# Minibinder variants against a response regulator receiver domain protein

The target was a response regulator receiver domain-containing protein from Gammaproteobacteria, and the sequence used may represent one domain of it. The site lay mainly along the helices and tail at its C-terminal end, with a contribution from an arginine much earlier in the chain.

Target sequence: MNKPYLILCVDDEREVLDAVMHDLAPLRSRFELEGAESAEEGIAVIEEWEEEGGQLALILCDHMMPGMQGVDFLIQLNRRSLTKASRKLLLTGQAGLEATISAINQGGLDYYLAKPWQPEELRRVVREQLTGFVLSQGVEVALGYAALLDSEKVFRAVHDQPI

Starting minibinder, 93 residues: EIRIQGLSSPKEDEDLVNNVVDFKYDKDGYLDLYYYDPKDKKIKVKRFKAKLKRLKPNSPFYLFLLTDEDDGSEYILIVELGDGFSEDDLITQ

The predicted pose of the binder on its target:
């Protein structure tokens, strides 16, 4: 595959977006890491990457944004065939949202993180979610990302192969 | 080039998994794994019995199935061979 998988961070507050992308910067060694300030910009980034032959692996999205709110955006992405397998994470300061529960029930949300976050917890969750996504694309594919993935899960996936 | 893609283990917290820097694989089937020990601030080496495998005949990825003969611990070292390199290039002088 010539194009790396895309990781997209969406938040209308530039300072938050910059902080998230800073905390995830090590993933740039094997992933394309991009930011967007709205759901509309986010879908444009995803579609452009798809047109170039790429694929969204993971989106981390704030809920409270002008225009389309994050949960609705993630639900939309879950209904698109090209992004159905993508991992969908919410990062928001608004805990206990009924919309969050609805997104889980509709299969539009894989994980929820509260603001403020601890960088190590963010990295751990993102690594776990990326591992699930990349393994779903194939064990051979996952070999190219192994240093950035959950070591135990990669070990088990490879060990269980008929070699 | 020969690129280390990662070291995988059934346990997350080992210094080996997070700090691999190089390897040397000999014709007798042994692999020396070089890793940075952040506690001692130096490169250390650990020796394993190794079996070399591939998932597919044309894959650029090679898997070293590593066994520590002292305690039976198992690891998988994943390397990628660039264009122009072959399996024989994995064997170190």
């Amino acid at each position: 595959m010539n194009k790396p998988y895309l990781i997209l961070c969406v938040d209308d507050e530039r300072e938050v977006l910059d902080a998230v992308m800073h905390d995830l910067a090590p993933l740039r060694s094997r992933f394309e890491l991009e930011g967007a300030e709205s759901a509309e910009e986010g879908i444009a980034v995803i579609e452009e990457w798809e047109e170039e032959g790429g694929q969204l692996a993971l989106i981390l999205c704030d809920h409270m944004m002008p225009g389309m709110q994050g949960v609705d955006f993630l639900i939309q992405l879950n209904r698109r065939s090209l992004t159905k397998a993508s991992r969908k994470l919410l990062l928001t300061g608004q805990a206990g949202l009924e919309a969050t529960i609805s997104a889980i029930n509709q299969g539009g949300l894989d994980y929820y993180l509260a603001k403020p976050w601890q960088p190590e917890e963010l990295r751990r969750v993102v690594r776990e979610q990326l591992t699930g996504f990349v393994l779903s694309q194939g064990v051979e594919v996952a070999l190219g990302y192994a240093a950035l993935l959950d070591s135990e899960k990669v070990f088990r996936a490879v060990h269980d192969q008929p070699i | 080039e020969i690129r280390i893609q990662g070291l995988s283990s059934p346990k997350e917290d080992e210094d080996l998994v997070n700090n691999v820097v190089d390897f040397k694989y000999d014709k007798d089937g042994y692999l020396d794994l070089y890793y940075y020990d952040p506690k001692d601030k130096k490169i250390k080496v650990k020796r394993f019995k190794a079996k070399l495998k591939r998932l597919k005949p044309n894959s650029p990825f090679y898997l070293f199935l590593l066994t520590d003969e002292d305690d039976g611990s198992e690891y998988i070292l994943i390397v990628e061979l660039g264009d122009g390199f072959s399996e024989d290039d994995l064997i170190t002088q």

All structures, and all gains, losses and neutral effects described here, were computational estimates rather than measurements.

In the starting model, the binder's strand 1 and the following loop ran past target R30, A147, S151, E152 and F155. Strands 4 to 6, with the loop leading into strand 5, met target E140 and a largely nonpolar surface that included L143, G144, F155, V158 and I163. In each round, a script made one mutation in the incumbent, the best design so far, and the variant was compared with that design.

## The loop after strand 1

Round 1 tried E12R, which was predicted to leave binding about the same, so the starting design remained the incumbent. Binder E12 only grazed target E152, and the arginine did likewise. Reversing a charge near an acidic residue can look attractive, but these side chains probably met too loosely for it to matter.

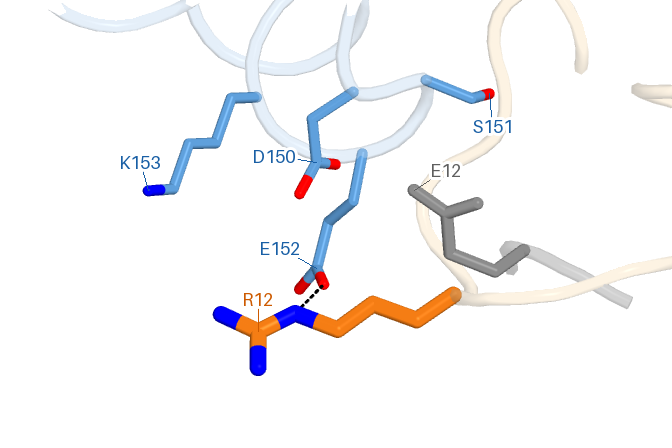
Close-up of E12R with target D150, S151, E152 and K153, showing the old side chain in gray, the new one in orange and target residues in blue. Each close-up shows one of several predicted models, with close polar atoms joined by dashes; the description keeps to bonds found in a majority of the models.

In round 2, S9A was computed to be unfavorable and was dropped. Binder S9 had made backbone hydrogen bonds with target S151 and E152, whereas the alanine variant could not be placed reliably on the target. Alanine has the same backbone groups, so those bonds alone did not explain the loss. Serine may have helped the loop adopt the shape that presented them.

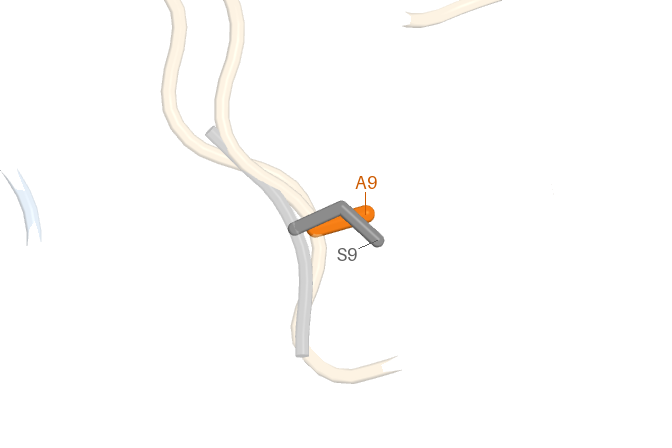
Close-up of S9A, with the old binder laid onto the new pose and no target residue near enough to draw.

P10Y, in round 3, was predicted to bind worse and was not kept. Binder P10 had rested against the ring of target F155, and with tyrosine there the binding mode became uncertain. Proline both restricts the backbone and offers a compact surface to an aromatic ring, and the bulkier tyrosine may have sacrificed either property.

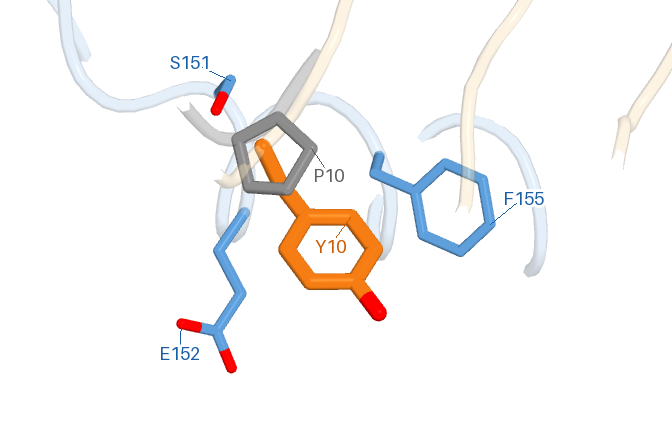
Close-up of P10Y with target S151, E152 and F155, the old binder superimposed on the new pose.

## Strand 5 and the loop leading into it

Round 4 introduced K56Y, which was predicted to destabilize the complex, leaving the incumbent unchanged. Binder K56 had lain against target E140, but the variant gave no dependable arrangement to inspect. A flexible, positively charged side chain plausibly suited this acidic neighbor better than a neutral ring.

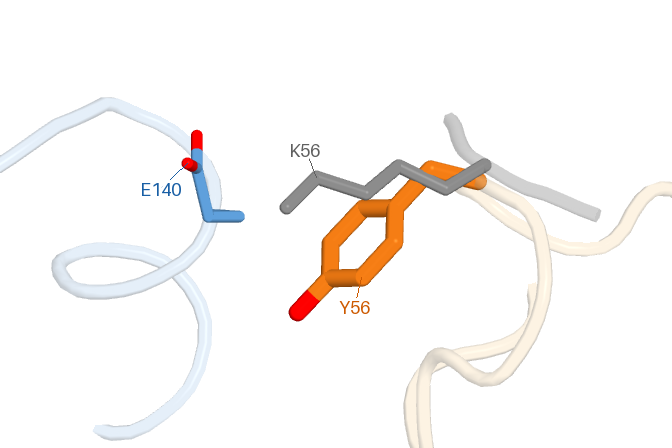
Close-up of K56Y with target E140.

With L65F in round 5, the design was predicted to bind far better, and it became the incumbent. Binder L65, on strand 5, had made no consistent contact with the target, while the phenylalanine reached I163 at the end of the target's tail. Nearby, binder K53 gained a hydrogen bond to the backbone of I163, and binder L55 gained packing against target V139 and E140. The larger ring probably bridged a nonpolar gap that leucine could not, helping the neighboring residues settle against the target as well.

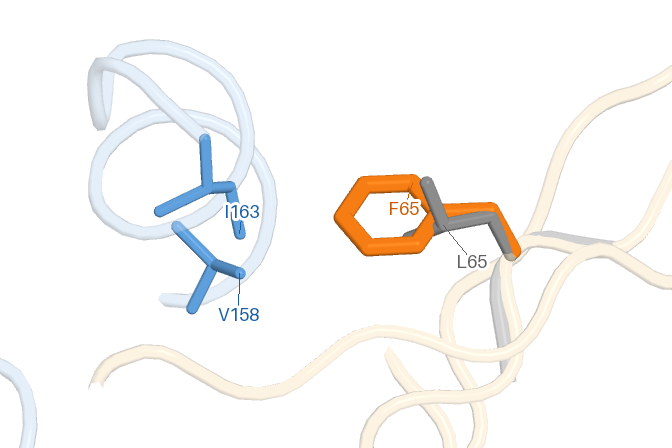
Close-up of L65F with target V158 and I163.

Round 6 added F61Y to the new incumbent and was computed to be strongly unfavorable, so phenylalanine stayed. Binder F61 had sat against target E140, L143 and G144, and the tyrosine variant had no trustworthy placement. Glycine lets a ring approach a helix closely, which may have left little room for an added hydroxyl that also needed a hydrogen-bond partner.

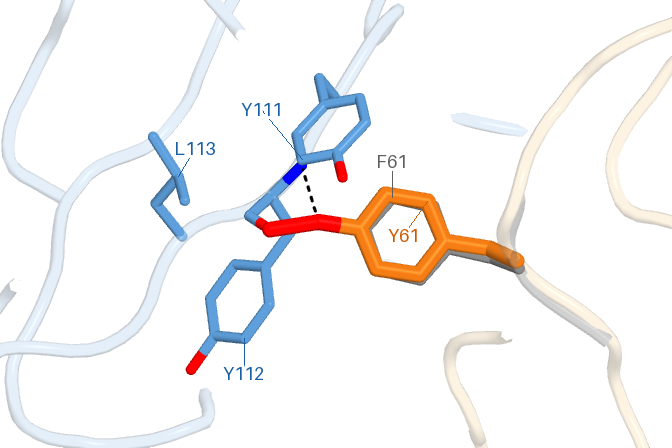
Close-up of F61Y with target Y111, Y112 and L113, the old binder laid onto the new pose.

## Strand 1 and its loop beside target S151 and F155

In round 7, S8N was predicted to destabilize the complex greatly and was discarded. Binder S8 had been in contact with target F155, but the position of the asparagine variant could not be resolved with confidence. A larger, strongly polar amide was probably hard to accommodate beside that aromatic surface.

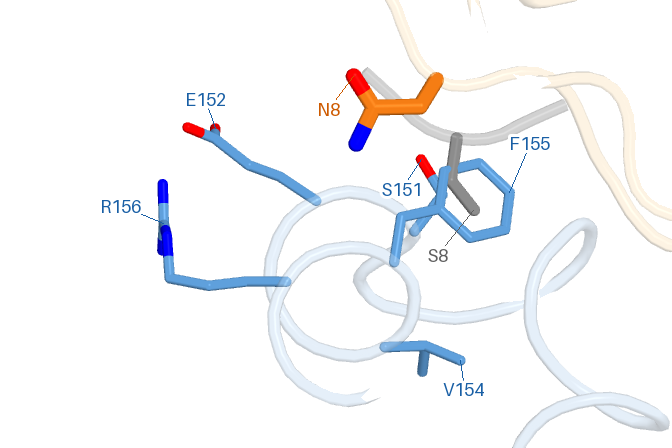
Close-up of S8N with target S151, E152, V154, F155 and R156.

Round 8 tested P10M, and the variant was predicted to bind far worse, so the incumbent stood. As with tyrosine, replacing the proline that leaned on target F155 left no convincing model of the complex. Methionine is nonpolar and adaptable, so the two results together suggested that hydrophobic surface was not enough, and that proline's shape or backbone restraint mattered.

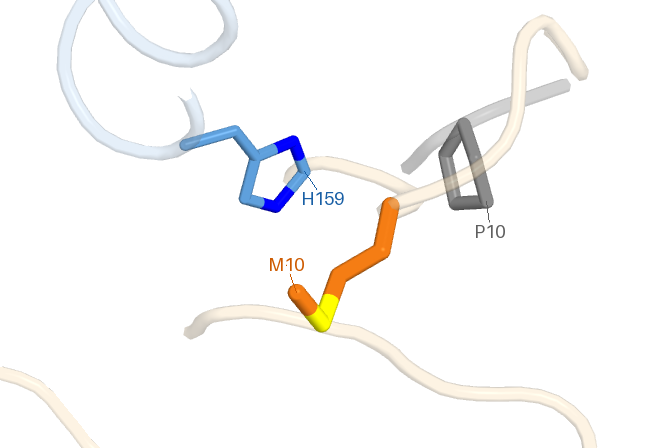
Close-up of P10M with target H159, the old binder overlaid on the new pose.

E12P was computed to be favorable in round 9 and joined L65F in the incumbent. In the preceding model, binder E12 had carried its negative charge close to target E152, whereas the proline rested against target S151. Relief of repulsion may have contributed, but arginine had also removed the acid, in the starting design, without benefit. The new packing or a stiffer loop therefore seemed the likelier explanation.

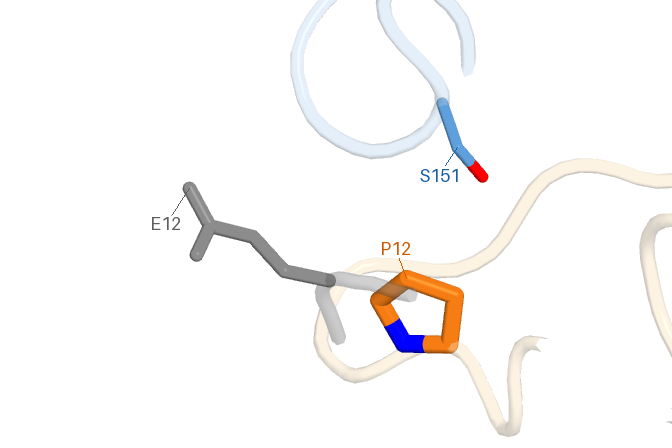
Close-up of E12P with target S151, the old binder superimposed on the new pose.

Round 10 made S8V, which was predicted to stabilize the complex and was carried forward with L65F and E12P. Binder S8 had by then been touching target V154 and F155. Valine kept those contacts and added target S151, although binder L63 lost its contact with target V158. Small, nonpolar and branched at the beta carbon, valine suits both a strand and a hydrophobic patch. Set beside S8N, the result suggested that this position accepted extra bulk when it was compact and nonpolar.

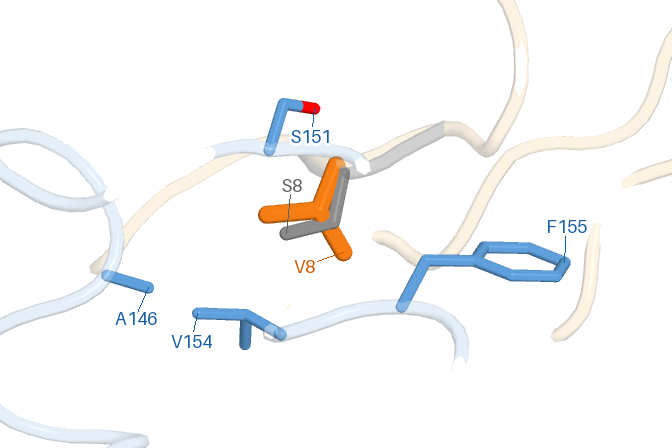
Close-up of S8V with target A146, S151, V154 and F155.

## Strand 5 over target L143 and G144

Round 11 returned to F61Y, now in the incumbent carrying three mutations, and the variant was again predicted to bind far worse and was rejected. This time the model could be inspected, and the tyrosine lay against target E140, L143 and G144 just as phenylalanine had. The difference appeared at binder L55, which lost its packing with target V139, Q161 and I163. Making room for the hydroxyl may have disturbed the adjacent loop. A mutated residue can thus keep its own partners while a neighbor bears the cost.

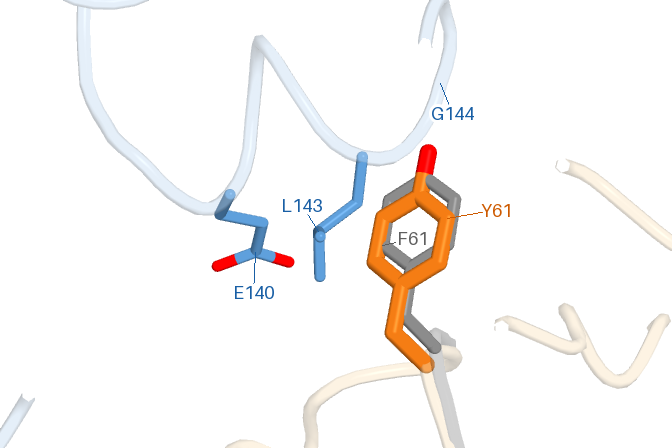
Close-up of F61Y with target E140, L143 and G144.

## Along strand 1 and into its loop

In round 12, I4E was computed to be unfavorable and was left behind. Binder I4 had only brushed target R30, and the glutamate made no lasting contact with the target, so no salt bridge came of placing an acid there. The contacts explained little. One possibility was that isoleucine, a good strand former, supported the binder's own fold.

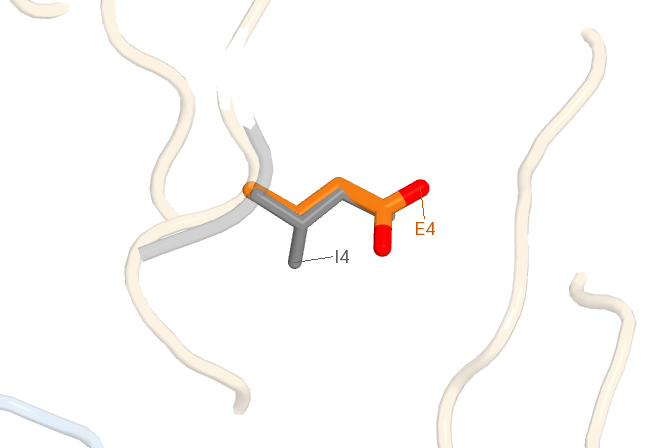
Close-up of I4E, with no target residue close enough to be shown.

The S9L variant of round 13 was predicted to bind worse and did not replace the incumbent. Leucine kept the backbone hydrogen bond with target S151 but lost the one between the binder's backbone and that of target E152. Binder P12 also came away from S151, and the salt bridge that binder K56 made with target E140 in the incumbent gave way to simple packing. With both a small and a large nonpolar replacement disfavored, serine's hydroxyl or its conformational preferences appeared to support the loop's geometry.

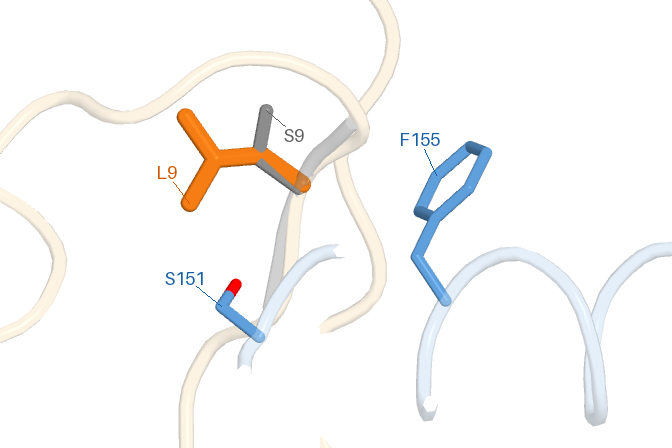
Close-up of S9L with target S151 and F155.

## Charged positions facing target E140 and R30

Round 14 tried K56R, which was predicted to destabilize the complex, and lysine was retained. Arginine preserved the salt bridge with target E140, yet the adjacent binder L55 parted from target V139, Q161 and I163. Positive charge alone was evidently insufficient. The broader guanidinium group may have required a loop position that suited L55 less well.

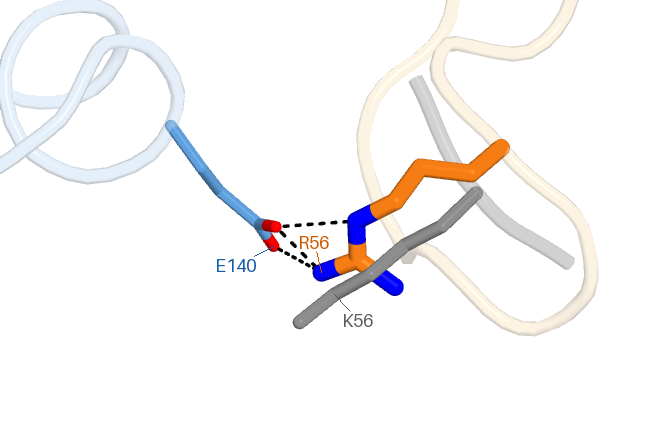
Close-up of K56R with target E140.

K56S followed in round 15 and was computed to be unfavorable, so the incumbent held. Serine made no persistent target contact, giving up the salt bridge with E140. Binder L55 again lost target V139, Q161 and I163, while binder L63 regained contact with target V158. Across tyrosine, arginine and serine, the simplest inference was that lysine combined the charge and shape needed to engage E140 without unsettling its loop.

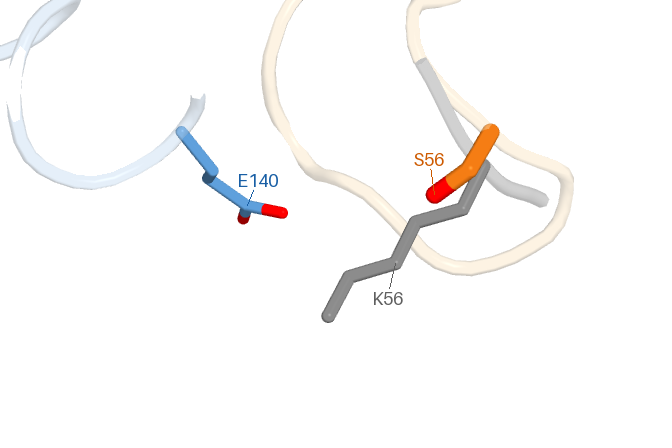
Close-up of K56S with target E140.

In round 16, R3Q was computed to be roughly neutral and was not adopted. Binder R3 had sat near target R30, another positive residue, and glutamine removed that pairing while making only marginal contact. Elsewhere, binder F65 gained packing with target H159, and binder Q5 lost its packing with target G144. These changes may have offset one another, or the repulsion may have been weak to begin with.

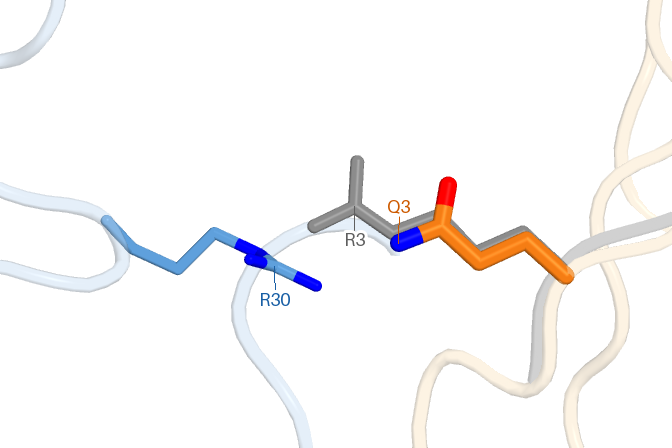
Close-up of R3Q with target R30.

## The whole interface

The best design overall was the incumbent from round 10, carrying S8V, E12P and L65F. It was predicted to bind far better than the starting design, and its interface was modelled with confidence.

Final sequence: EIRIQGLVSPKPDEDLVNNVVDFKYDKDGYLDLYYYDPKDKKIKVKRFKAKLKRLKPNSPFYLFFLTDEDDGSEYILIVELGDGFSEDDLITQ

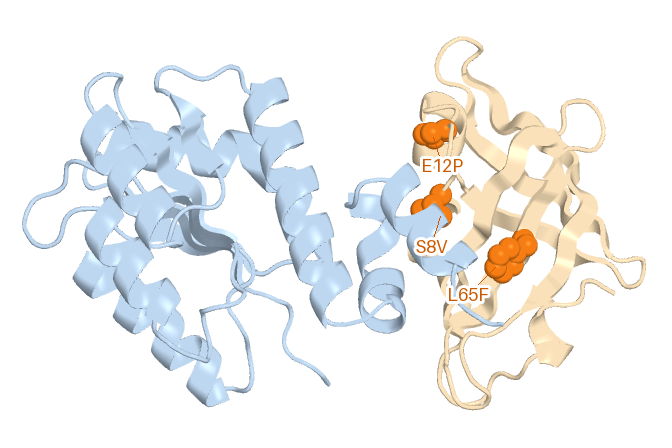
The whole final complex, with the target in pale blue, the binder in pale orange and the side chains introduced by S8V, E12P and L65F as orange spheres.

The predictions favored a binder that covered the target's C-terminal helices and tail with closely fitted nonpolar side chains. They preferred phenylalanine at binder position 61, over target L143 and G144, and at position 65, reaching target I163. A compact hydrophobic residue suited position 8, against target V154 and F155. Binder L55 spanned target V139, L143 and the tail, and several disfavored variants loosened its packing. Binder L63, I76 and I78 completed this surface, although they, like L55, were never varied.

Around that surface, the models favored serine at binder position 9 for the backbone hydrogen bonds with target S151 and E152, prolines at positions 10 and 12, and lysine at position 56 opposite target E140. Further hydrogen bonds, from positions not tested by mutation, linked binder Q5 to target R30 and A147, and binder S59 to target E140.

The predictions argued against a hydroxyl on the ring at binder position 61, an amide at position 8, an acid at position 4, nonpolar replacements for S9, larger residues in place of P10, and even a conservative exchange of K56. Changing charge alone at positions 3 and 12 made little difference. The expected gains in binding came with added nonpolar contact that left the backbone hydrogen bonds and neighboring loops in place.